User: The target is a MIP18 family-like domain-containing protein from Rhodopirellula.

Target sequence: MALAEDKVREALKEVIDPELYVNIVDLGLVYVVQVGEEKEDGRHDVNVEMTMTSPMCPAGPQLVAGTKNAAESLEEVDTCDVKVVMEPAWTPDCMTDEARDHLGIF

Starting nanobody sequence: QVQLQESGGGLVQAGGSLRLSCTTSGRTDLIAINSWFRQAPGEEREFVGAIEVEDGSTYYADSVKGRFTISRDNAKNTFYLQMNSLKTEDTAVYYCAAGIRLRGISSYYLYYWGQGTQVTVSS

A model of the two together, with the target as the first chain:
């Protein structure tokens, strides 16, 4: 089963930030999606590097668990490893235009 | 879209005073609140105080009330943290931050951050 990075990113859009009510991809929280080579069973391991909107984000563990679960919901994915990174620091400029518009930052 | 730069950090004796400045630039029209945070080694970043852009209302963490004062100079796009009666516990990297208005979400801000300035209070 071939797996494109974009398919994983699309699946991650199911993860909604509980404070902002915007998915983590449109918030710009997903810095890296790396899809490993196809394994013997036809599936892939995935690595995700993500950040938080704030260094004091109380939803961090929830978002990490949600990201892992969303990526692993794909038939092509065996395991997803999620790493939280704080560099580069997240800013509202990381969001899509649609997300900023939704939040009133235009 | 918003840039912040702190200045005024340094070494000071306990009981002394220090004034931090933060200059904002870029899309400063987006800023709803100017805030100071600090972070000591091995600790989480903590709120110090804030001043609302629109009405000048100020807020302070309990640990600094009565000792620290935030003010703004609108003409210079600059806000300040005056720190008096400093204690060794006030030693930290101090960050200025600009909080952005969000539609439909009150009192929750998304921040742009300065690079931080070190304040060291020696006994």
């Amino acid at each position: 089963m071939a797996l494109a990075e974009d398919k994983v990113r699309e699946a991650l859009k199911e993860v909604i930030d509980p404070e902002l009510y915007v998915n983590i991809v449109d918030l710009g929280l997903v810095y890296v999606v790396q899809v490993g080579e196809e394994k013997e069973d036809g599936r892939h391991d995935v690595n995700v590097e993500m950040t938080m909107t704030s260094p004091m984000c109380p939803a961090g563990p929830q978002l990490v668990a949600g990201t892992k679960n969303a990526a692993e919901s794909l038939e092509e994915v065996d395991t997803c490893d999620v790493k939280v990174v704080m560099e580069p620091a997240w800013t509202p400029d990381c969001m899509t235009d649609e997300a900023r518009d939704h939040l009133g930052i235009f | 879209q918003v840039q912040l730069q702190e200045s005024g950090g340094g070494l000071v004796q306990a009981g002394g005073s220090l004034r931090l400045s933060c200059t904002t630039s870029g899309r400063t029209d987006l800023i709803a609140i100017n805030s100071w945070f600090r972070q000591a080694p091995g600790e989480e970043r903590e709120f110090v105080g804030a001043i609302e852009v629109e009405d000048g209302s100020t807020y302070y963490a309990d640990s600094v009330k009565g000792r620290f004062t935030i003010s703004r100079d609108n003409a210079k796009n600059t806000f300040y943290l005056q720190m008096n009666s400093l204690k060794t516990e006030d030693t930290a990297v101090y960050y200025c931050a600009a909080g952005i208005r969000l539609r439909g979400i009150s009192s929750y801000y998304l921040y742009y951050w300065g690079q931080g300035t070190q304040v060291t209070v020696s006994s």

All structures and binding effects here are computed predictions, not measurements.

Would Gly104→Tyr with Ser106→Pro in the binder be a gain or a loss for binding?

Advisor: A large predicted gain, and this variant becomes the baseline. Gly104 has no steady contact, whereas Tyr104 rests against target His102, Leu103 and Gly104 and forms a backbone-to-backbone hydrogen bond with that leucine. Position 106 makes no lasting contact either way, though proline may stiffen the CDR3 loop, so either mutation could contribute.

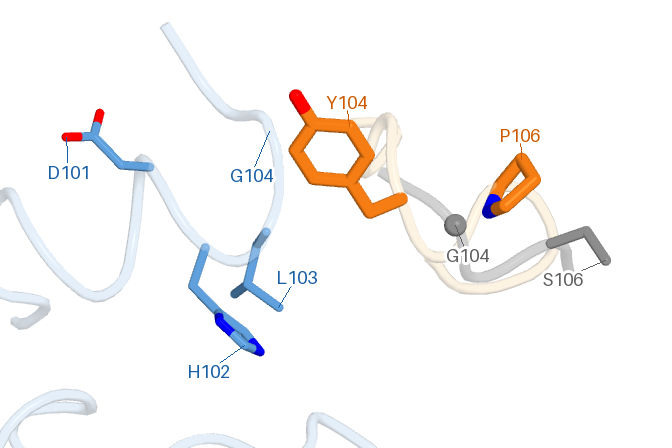
Gly104→Tyr and Ser106→Pro with target His102, Leu103 and Gly104, showing old side chains in gray, new ones in orange and target residues in blue. Only one of the repeated predictions is pictured each time, with dashes for its possible hydrogen bonds; only those that persist from model to model count as bonds in the text.

User: What's the binding outcome of Leu102→Tyr with Tyr111→Pro?

Advisor: A large predicted reduction. In the baseline's CDR3, Leu102 lies against target Leu103 and Ile105, while Tyr111 only grazes target Pro92. The variant cannot be placed reliably, so crowding by tyrosine or loop distortion by proline are only possibilities.

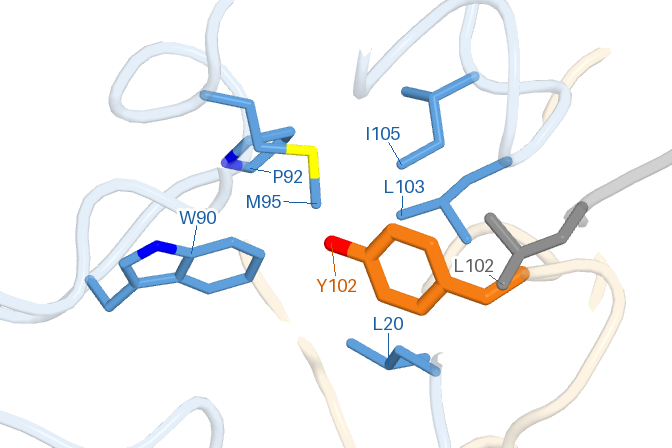
Leu102→Tyr with target Met95, Leu103 and Ile105.

User: Say we engineer Arg103→Asn and Ile105→Asn into the binder. Gain, loss, or no real change?

Advisor: A heavy predicted loss. Binder position 103 still touches target Gly104 but loses target Phe106 and the backbone hydrogen bond to target Leu103. Binder position 105 lets go of target Leu20 and Tyr21. Short, polar asparagine probably covers these hydrophobic surfaces poorly.

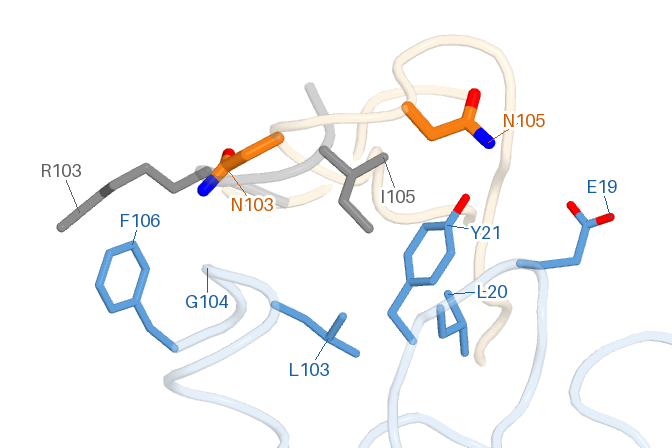
Arg103→Asn and Ile105→Asn with target Leu20, Tyr21, Leu103 and Phe106.

User: Consider Arg103→Asp with Tyr112→Leu. Does it raise, lower, or preserve binding?

Advisor: It lowers predicted binding sharply, leaving no trustworthy pose. The baseline's Tyr112 lies along target Thr91, Pro92 and Asp93 and hydrogen-bonds to the aspartate, which a leucine side chain cannot do. Aspartate at binder position 103 also reverses the charge and shortens the reach.

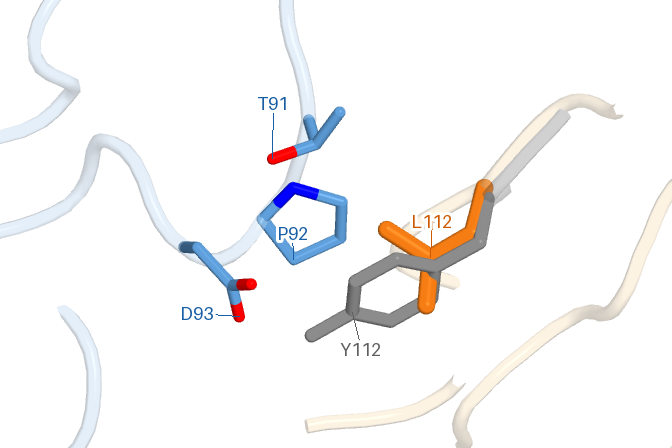
Tyr112→Leu overlaid on the baseline pose, with target Thr91, Pro92 and Asp93.

User: Is Leu102→Phe with Tyr104→Phe deleterious to binding?

Advisor: Yes, strongly so in the prediction. One mutation adds bulk against target Leu103 and Ile105, and the other removes a hydroxyl from the ring beside target His102. Without a dependable model of the complex, the cause stays open.

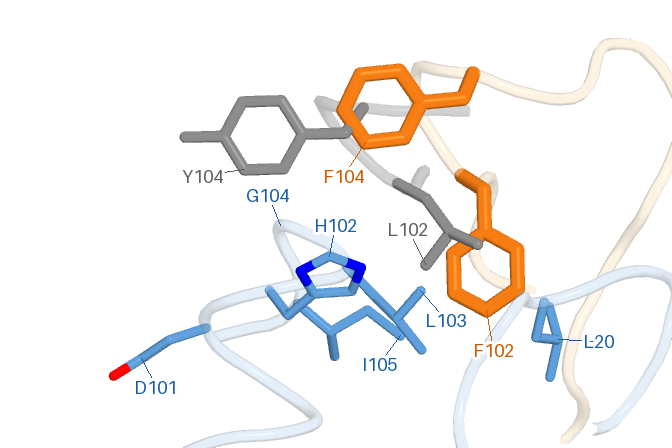
Leu102→Phe and Tyr104→Phe with target His102, Leu103 and Ile105.

User: What does Asn34→Gly with Ile105→Leu do to affinity?

Advisor: It leaves predicted affinity about the same, so the baseline stands. Binder Leu105 keeps target Leu20 but loses Tyr21, while binder Arg103 adds a backbone hydrogen bond to target Gly104, perhaps compensating. Position 34, in CDR1, has no stable contact before or after.

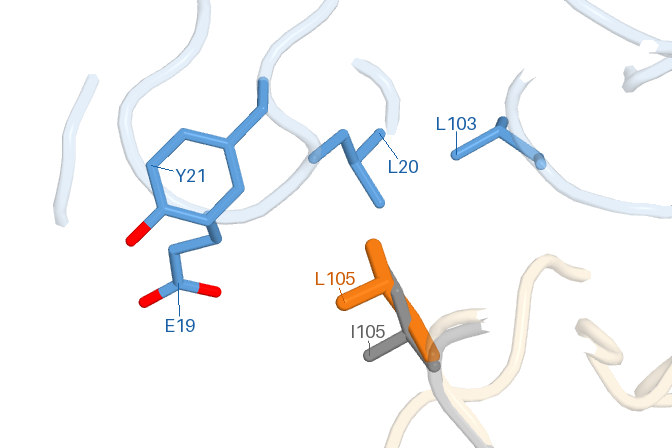
Ile105→Leu with target Glu19, Leu20 and Tyr21.

User: Would Leu102→Phe with Tyr104→Thr be a gain or a loss?

Advisor: A large predicted loss. Binder Phe102 touches more than leucine does, adding target Met95 and Gly104. Thr104 keeps the backbone bond to target Leu103 but gives up target His102 and Gly104, and binder Leu110 loses target Met95. The extra bulk may displace a neighbor, or the tyrosine ring may be missed.

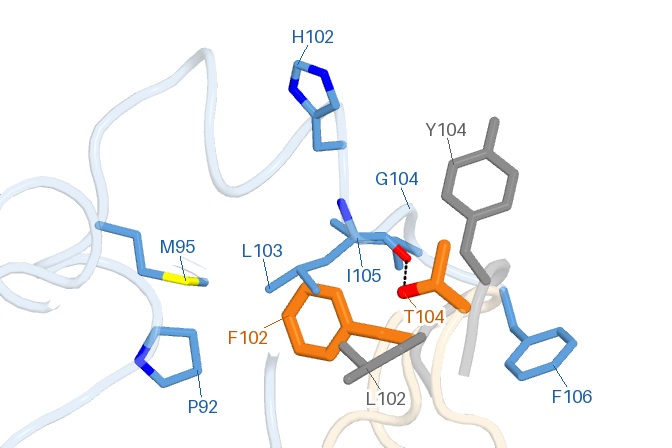
Leu102→Phe and Tyr104→Thr with target Met95, His102, Leu103 and Gly104.

User: What's the binding outcome of Tyr111→Leu with Tyr112→Leu?

Advisor: A steep computed reduction, with the binder's placement uncertain. Tyr111 has little contact to give up, so losing Tyr112's ring and its hydrogen bond to target Asp93 is a plausible cause, though the pair doesn't isolate it.

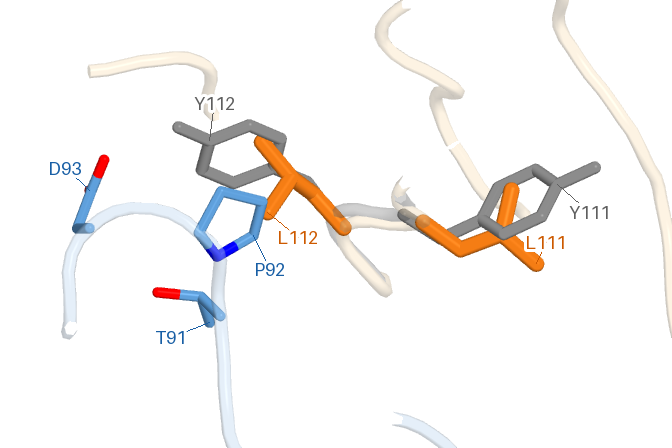
Tyr111→Leu and Tyr112→Leu overlaid on the baseline pose, with target Thr91, Pro92 and Asp93.

User: Say we introduce Tyr104→Leu and Leu110→Tyr. Gain, loss, or no real change?

Advisor: A large predicted loss. The baseline's Leu110 nestles against target Leu20, Trp90 and Met95, a hydrophobic patch where tyrosine may be too big or polar. The ring beside target His102 goes too. No reliable pose emerges to separate these explanations.

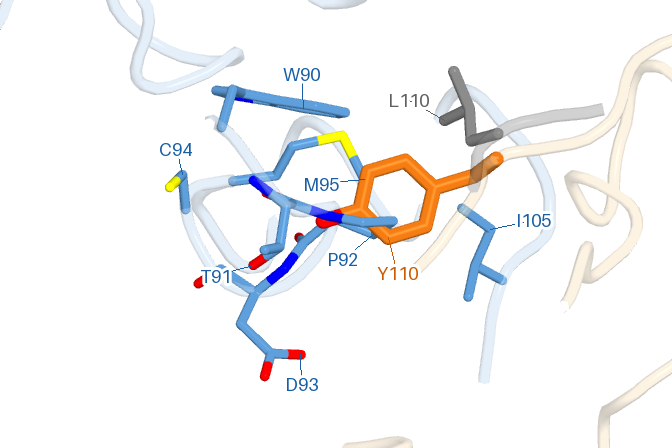
Leu110→Tyr overlaid on the baseline pose, with target Trp90, Pro92 and Met95.

User: Consider Leu30→Tyr with Tyr108→Met. Does it raise, lower, or preserve binding?

Advisor: It raises predicted binding, and both mutations enter the baseline. In CDR1, Leu30 only brushes target Phe106, whereas Tyr30 packs against it. In CDR3, Met108 keeps tyrosine's contacts with target Glu19 and Leu20. Elsewhere, binder Arg45 gains target Met56, and binder Arg103 loses target Phe106. The benefit could come from aromatic packing or from methionine's more flexible fit.

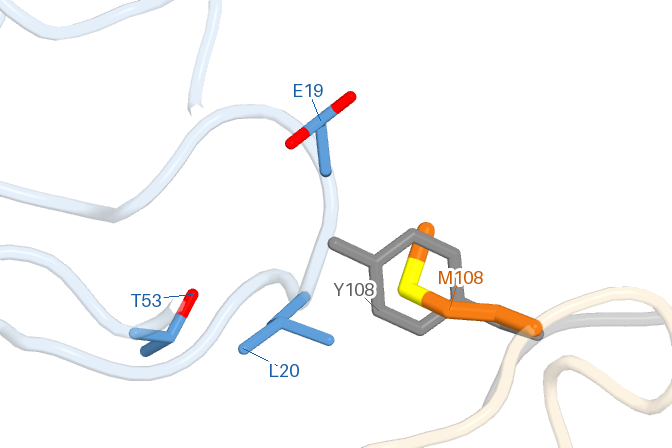
Tyr108→Met with target Glu19, Leu20 and Thr53.

User: Is Leu102→Asn with Ile105→Leu deleterious?

Advisor: Yes, severely, by prediction. Binder Asn102 only skims target Leu103 and Ile105, and binder Leu105 shifts from target Leu20 and Tyr21 to Glu19. A new salt bridge from binder Arg45 to target Glu87 doesn't rescue it. Since Ile105→Leu is tolerated alongside Asn34→Gly, the polar asparagine is the likelier cause.

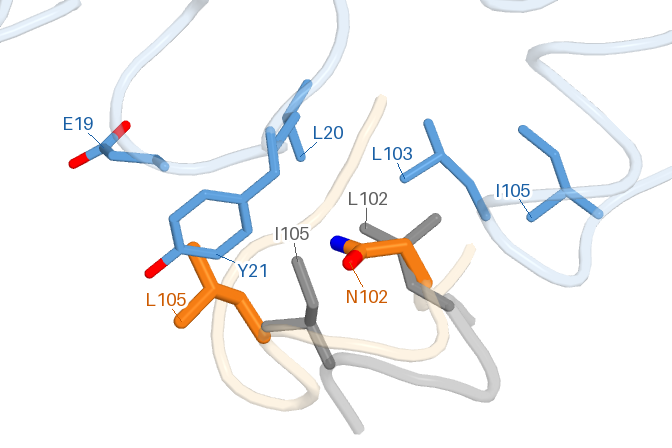
Leu102→Asn and Ile105→Leu with target Glu19, Leu20, Leu103 and Ile105.

User: What does Tyr30→Glu with Tyr111→Phe do to affinity?

Advisor: It greatly reduces predicted affinity. Glutamate replaces a ring lying against target Phe106 with a charge, probably a poor match. Tyr111 only brushes target Trp90, Thr91 and Pro92, but with the variant's pose unresolved, a role for its hydroxyl can't be excluded.

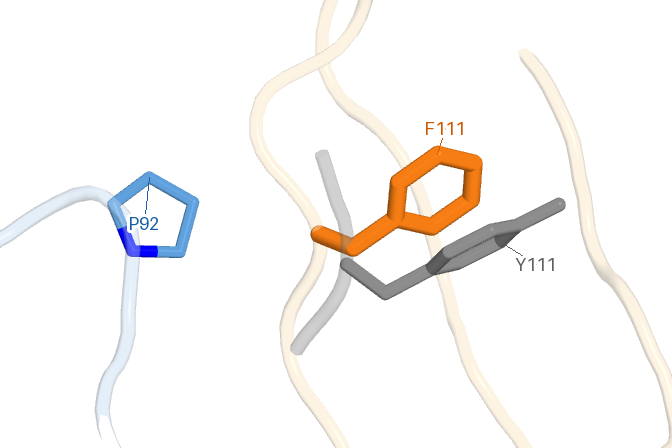
Tyr111→Phe overlaid on the baseline pose, with target Pro92.

User: Would Leu102→Ile with Tyr111→Thr be a gain or a loss?

Advisor: A large computed loss, with no credible pose. Both new side chains branch next to the backbone, which might reshape CDR3 or spoil the fit against target Leu103 and Ile105.

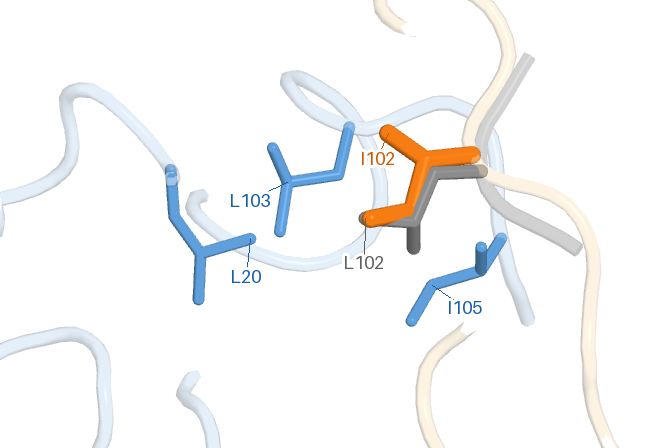
Leu102→Ile with target Leu20, Leu103 and Ile105.

User: What's the binding outcome of Arg101→Ser with Arg103→Tyr?

Advisor: A major predicted reduction. Binder position 101 hardly meets target Ile105 in either form. Tyr103 retains target Gly104 but loses target Phe106 and the backbone bond to target Leu103, while binder Ile105 slips off target Tyr21. The loop seems less well seated, and losing two positive charges may also matter.

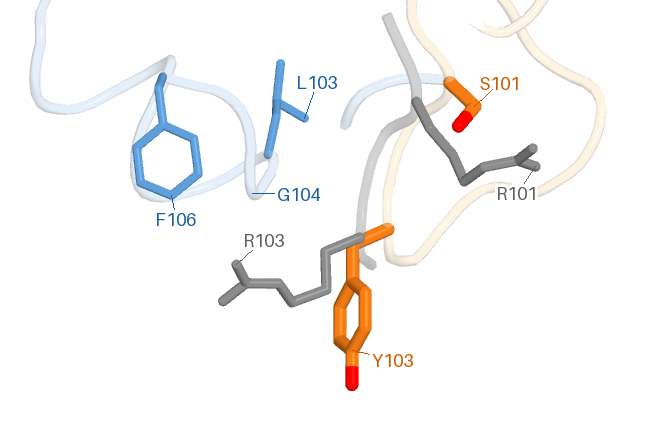
Arg101→Ser and Arg103→Tyr with target Leu103, Gly104 and Phe106.

User: Say we make Tyr30→Leu and Asn34→Asp. Gain, loss, or no real change?

Advisor: A predicted gain, and the baseline takes both mutations. The restored Leu30 now sits against target Ile105 as well as Phe106, a natural hydrophobic match. Asp34, like asparagine, has no steady target contact. It may help position the loops, but the contacts don't reveal its role.

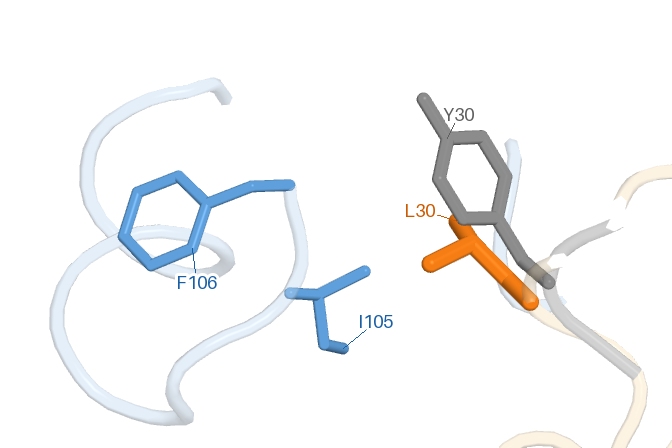
Tyr30→Leu with target Ile105 and Phe106.

User: Consider Met108→Leu with Tyr112→Leu. Does it raise, lower, or preserve binding?

Advisor: It lowers predicted binding greatly, and the new contacts can't be modelled with confidence. Leucine may fit target Glu19 and Leu20 less well than Met108 does. However, Tyr112→Leu has now fared badly with three different partners, which points to the tyrosine's hold on target Thr91 through Asp93.

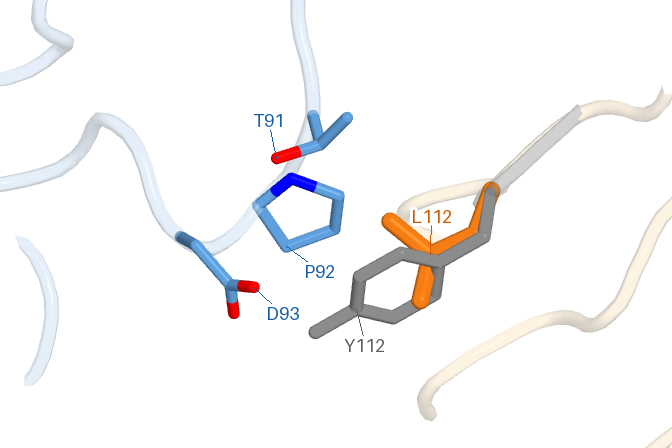
Tyr112→Leu overlaid on the baseline pose, with target Thr91, Pro92 and Asp93.

User: Is Arg103→His with Tyr112→Trp deleterious?

Advisor: Yes, predicted binding falls, though less than in the Tyr112→Leu variants. His103 keeps arginine's contacts with target Leu103, Gly104 and Phe106, and Trp112 keeps tyrosine's, including the hydrogen bond to target Asp93. The contacts don't explain the drop.

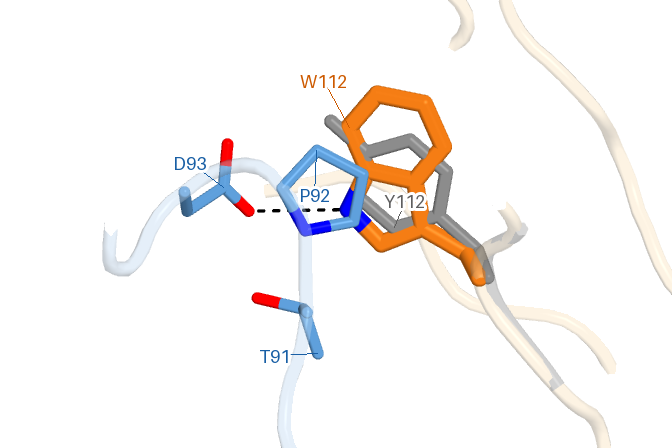
Tyr112→Trp with target Thr91, Pro92 and Asp93.

User: What does Ile105→Met with Tyr111→Trp do to affinity?

Advisor: It reduces predicted affinity. Met105 still meets target Leu20 and Tyr21, and Trp111 stays at the margin by target Pro92. Binder Met108 loses target Glu19, suggesting a small loop shift that either mutation could cause.

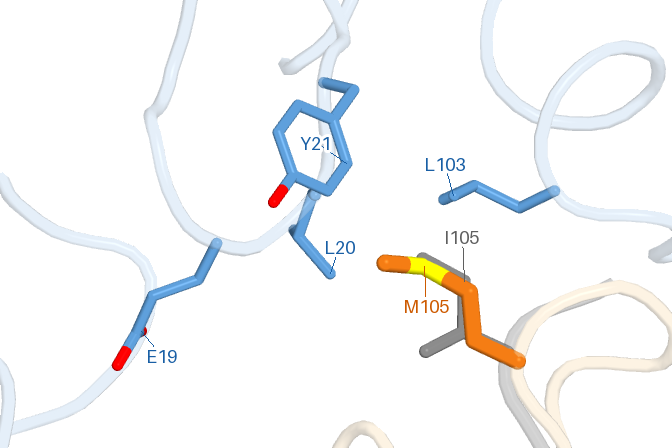
Ile105→Met with target Glu19, Leu20 and Tyr21.

User: Which variant ranks highest overall?

Advisor: The one carrying Asn34→Asp, Gly104→Tyr, Ser106→Pro and Tyr108→Met. It is predicted to bind far better than the start, with a confidently modelled interface.

Its sequence: QVQLQESGGGLVQAGGSLRLSCTTSGRTDLIAIDSWFRQAPGEEREFVGAIEVEDGSTYYADSVKGRFTISRDNAKNTFYLQMNSLKTEDTAVYYCAAGIRLRYIPSMYLYYWGQGTQVTVSS

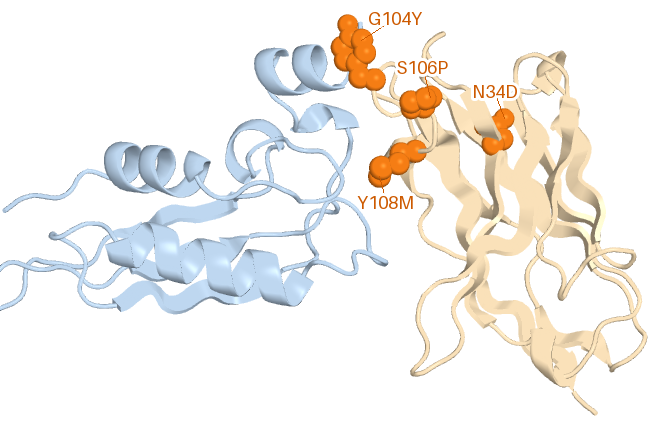
The whole final complex, with the target pale blue, the binder pale orange and side chains that differ from the start as orange spheres.

User: What does this target want from a binder?

Advisor: The predictions favor a largely hydrophobic interface carried by CDR3, although the mutations come in pairs, so preferences at single positions are inferences. Aliphatic side chains suit the nonpolar patches: Leu102 on target Leu103 and Ile105, isoleucine or possibly leucine at binder position 105 on target Leu20, and Leu110 among target Leu20, Trp90 and Met95. Binder Met108 covers target Glu19 and Leu20, and Leu30, in the company of Asp34, covers target Ile105 and Phe106. Framework residues Phe37, Arg45 and Trp113 add packing around target Pro55 and Met56.

The predictions also favor Arg103 and Tyr104 in the binder, both bonded through the backbone to target Leu103, with Pro106 nearby, and Tyr112 hydrogen-bonded to target Asp93. They disfavor variants that put asparagine at binder position 102 or 105, reshape Leu102, or replace Arg103, Tyr104 or Tyr112. Every variant altering Tyr111 also ranks lower, so a residue with little target contact is not necessarily free to change.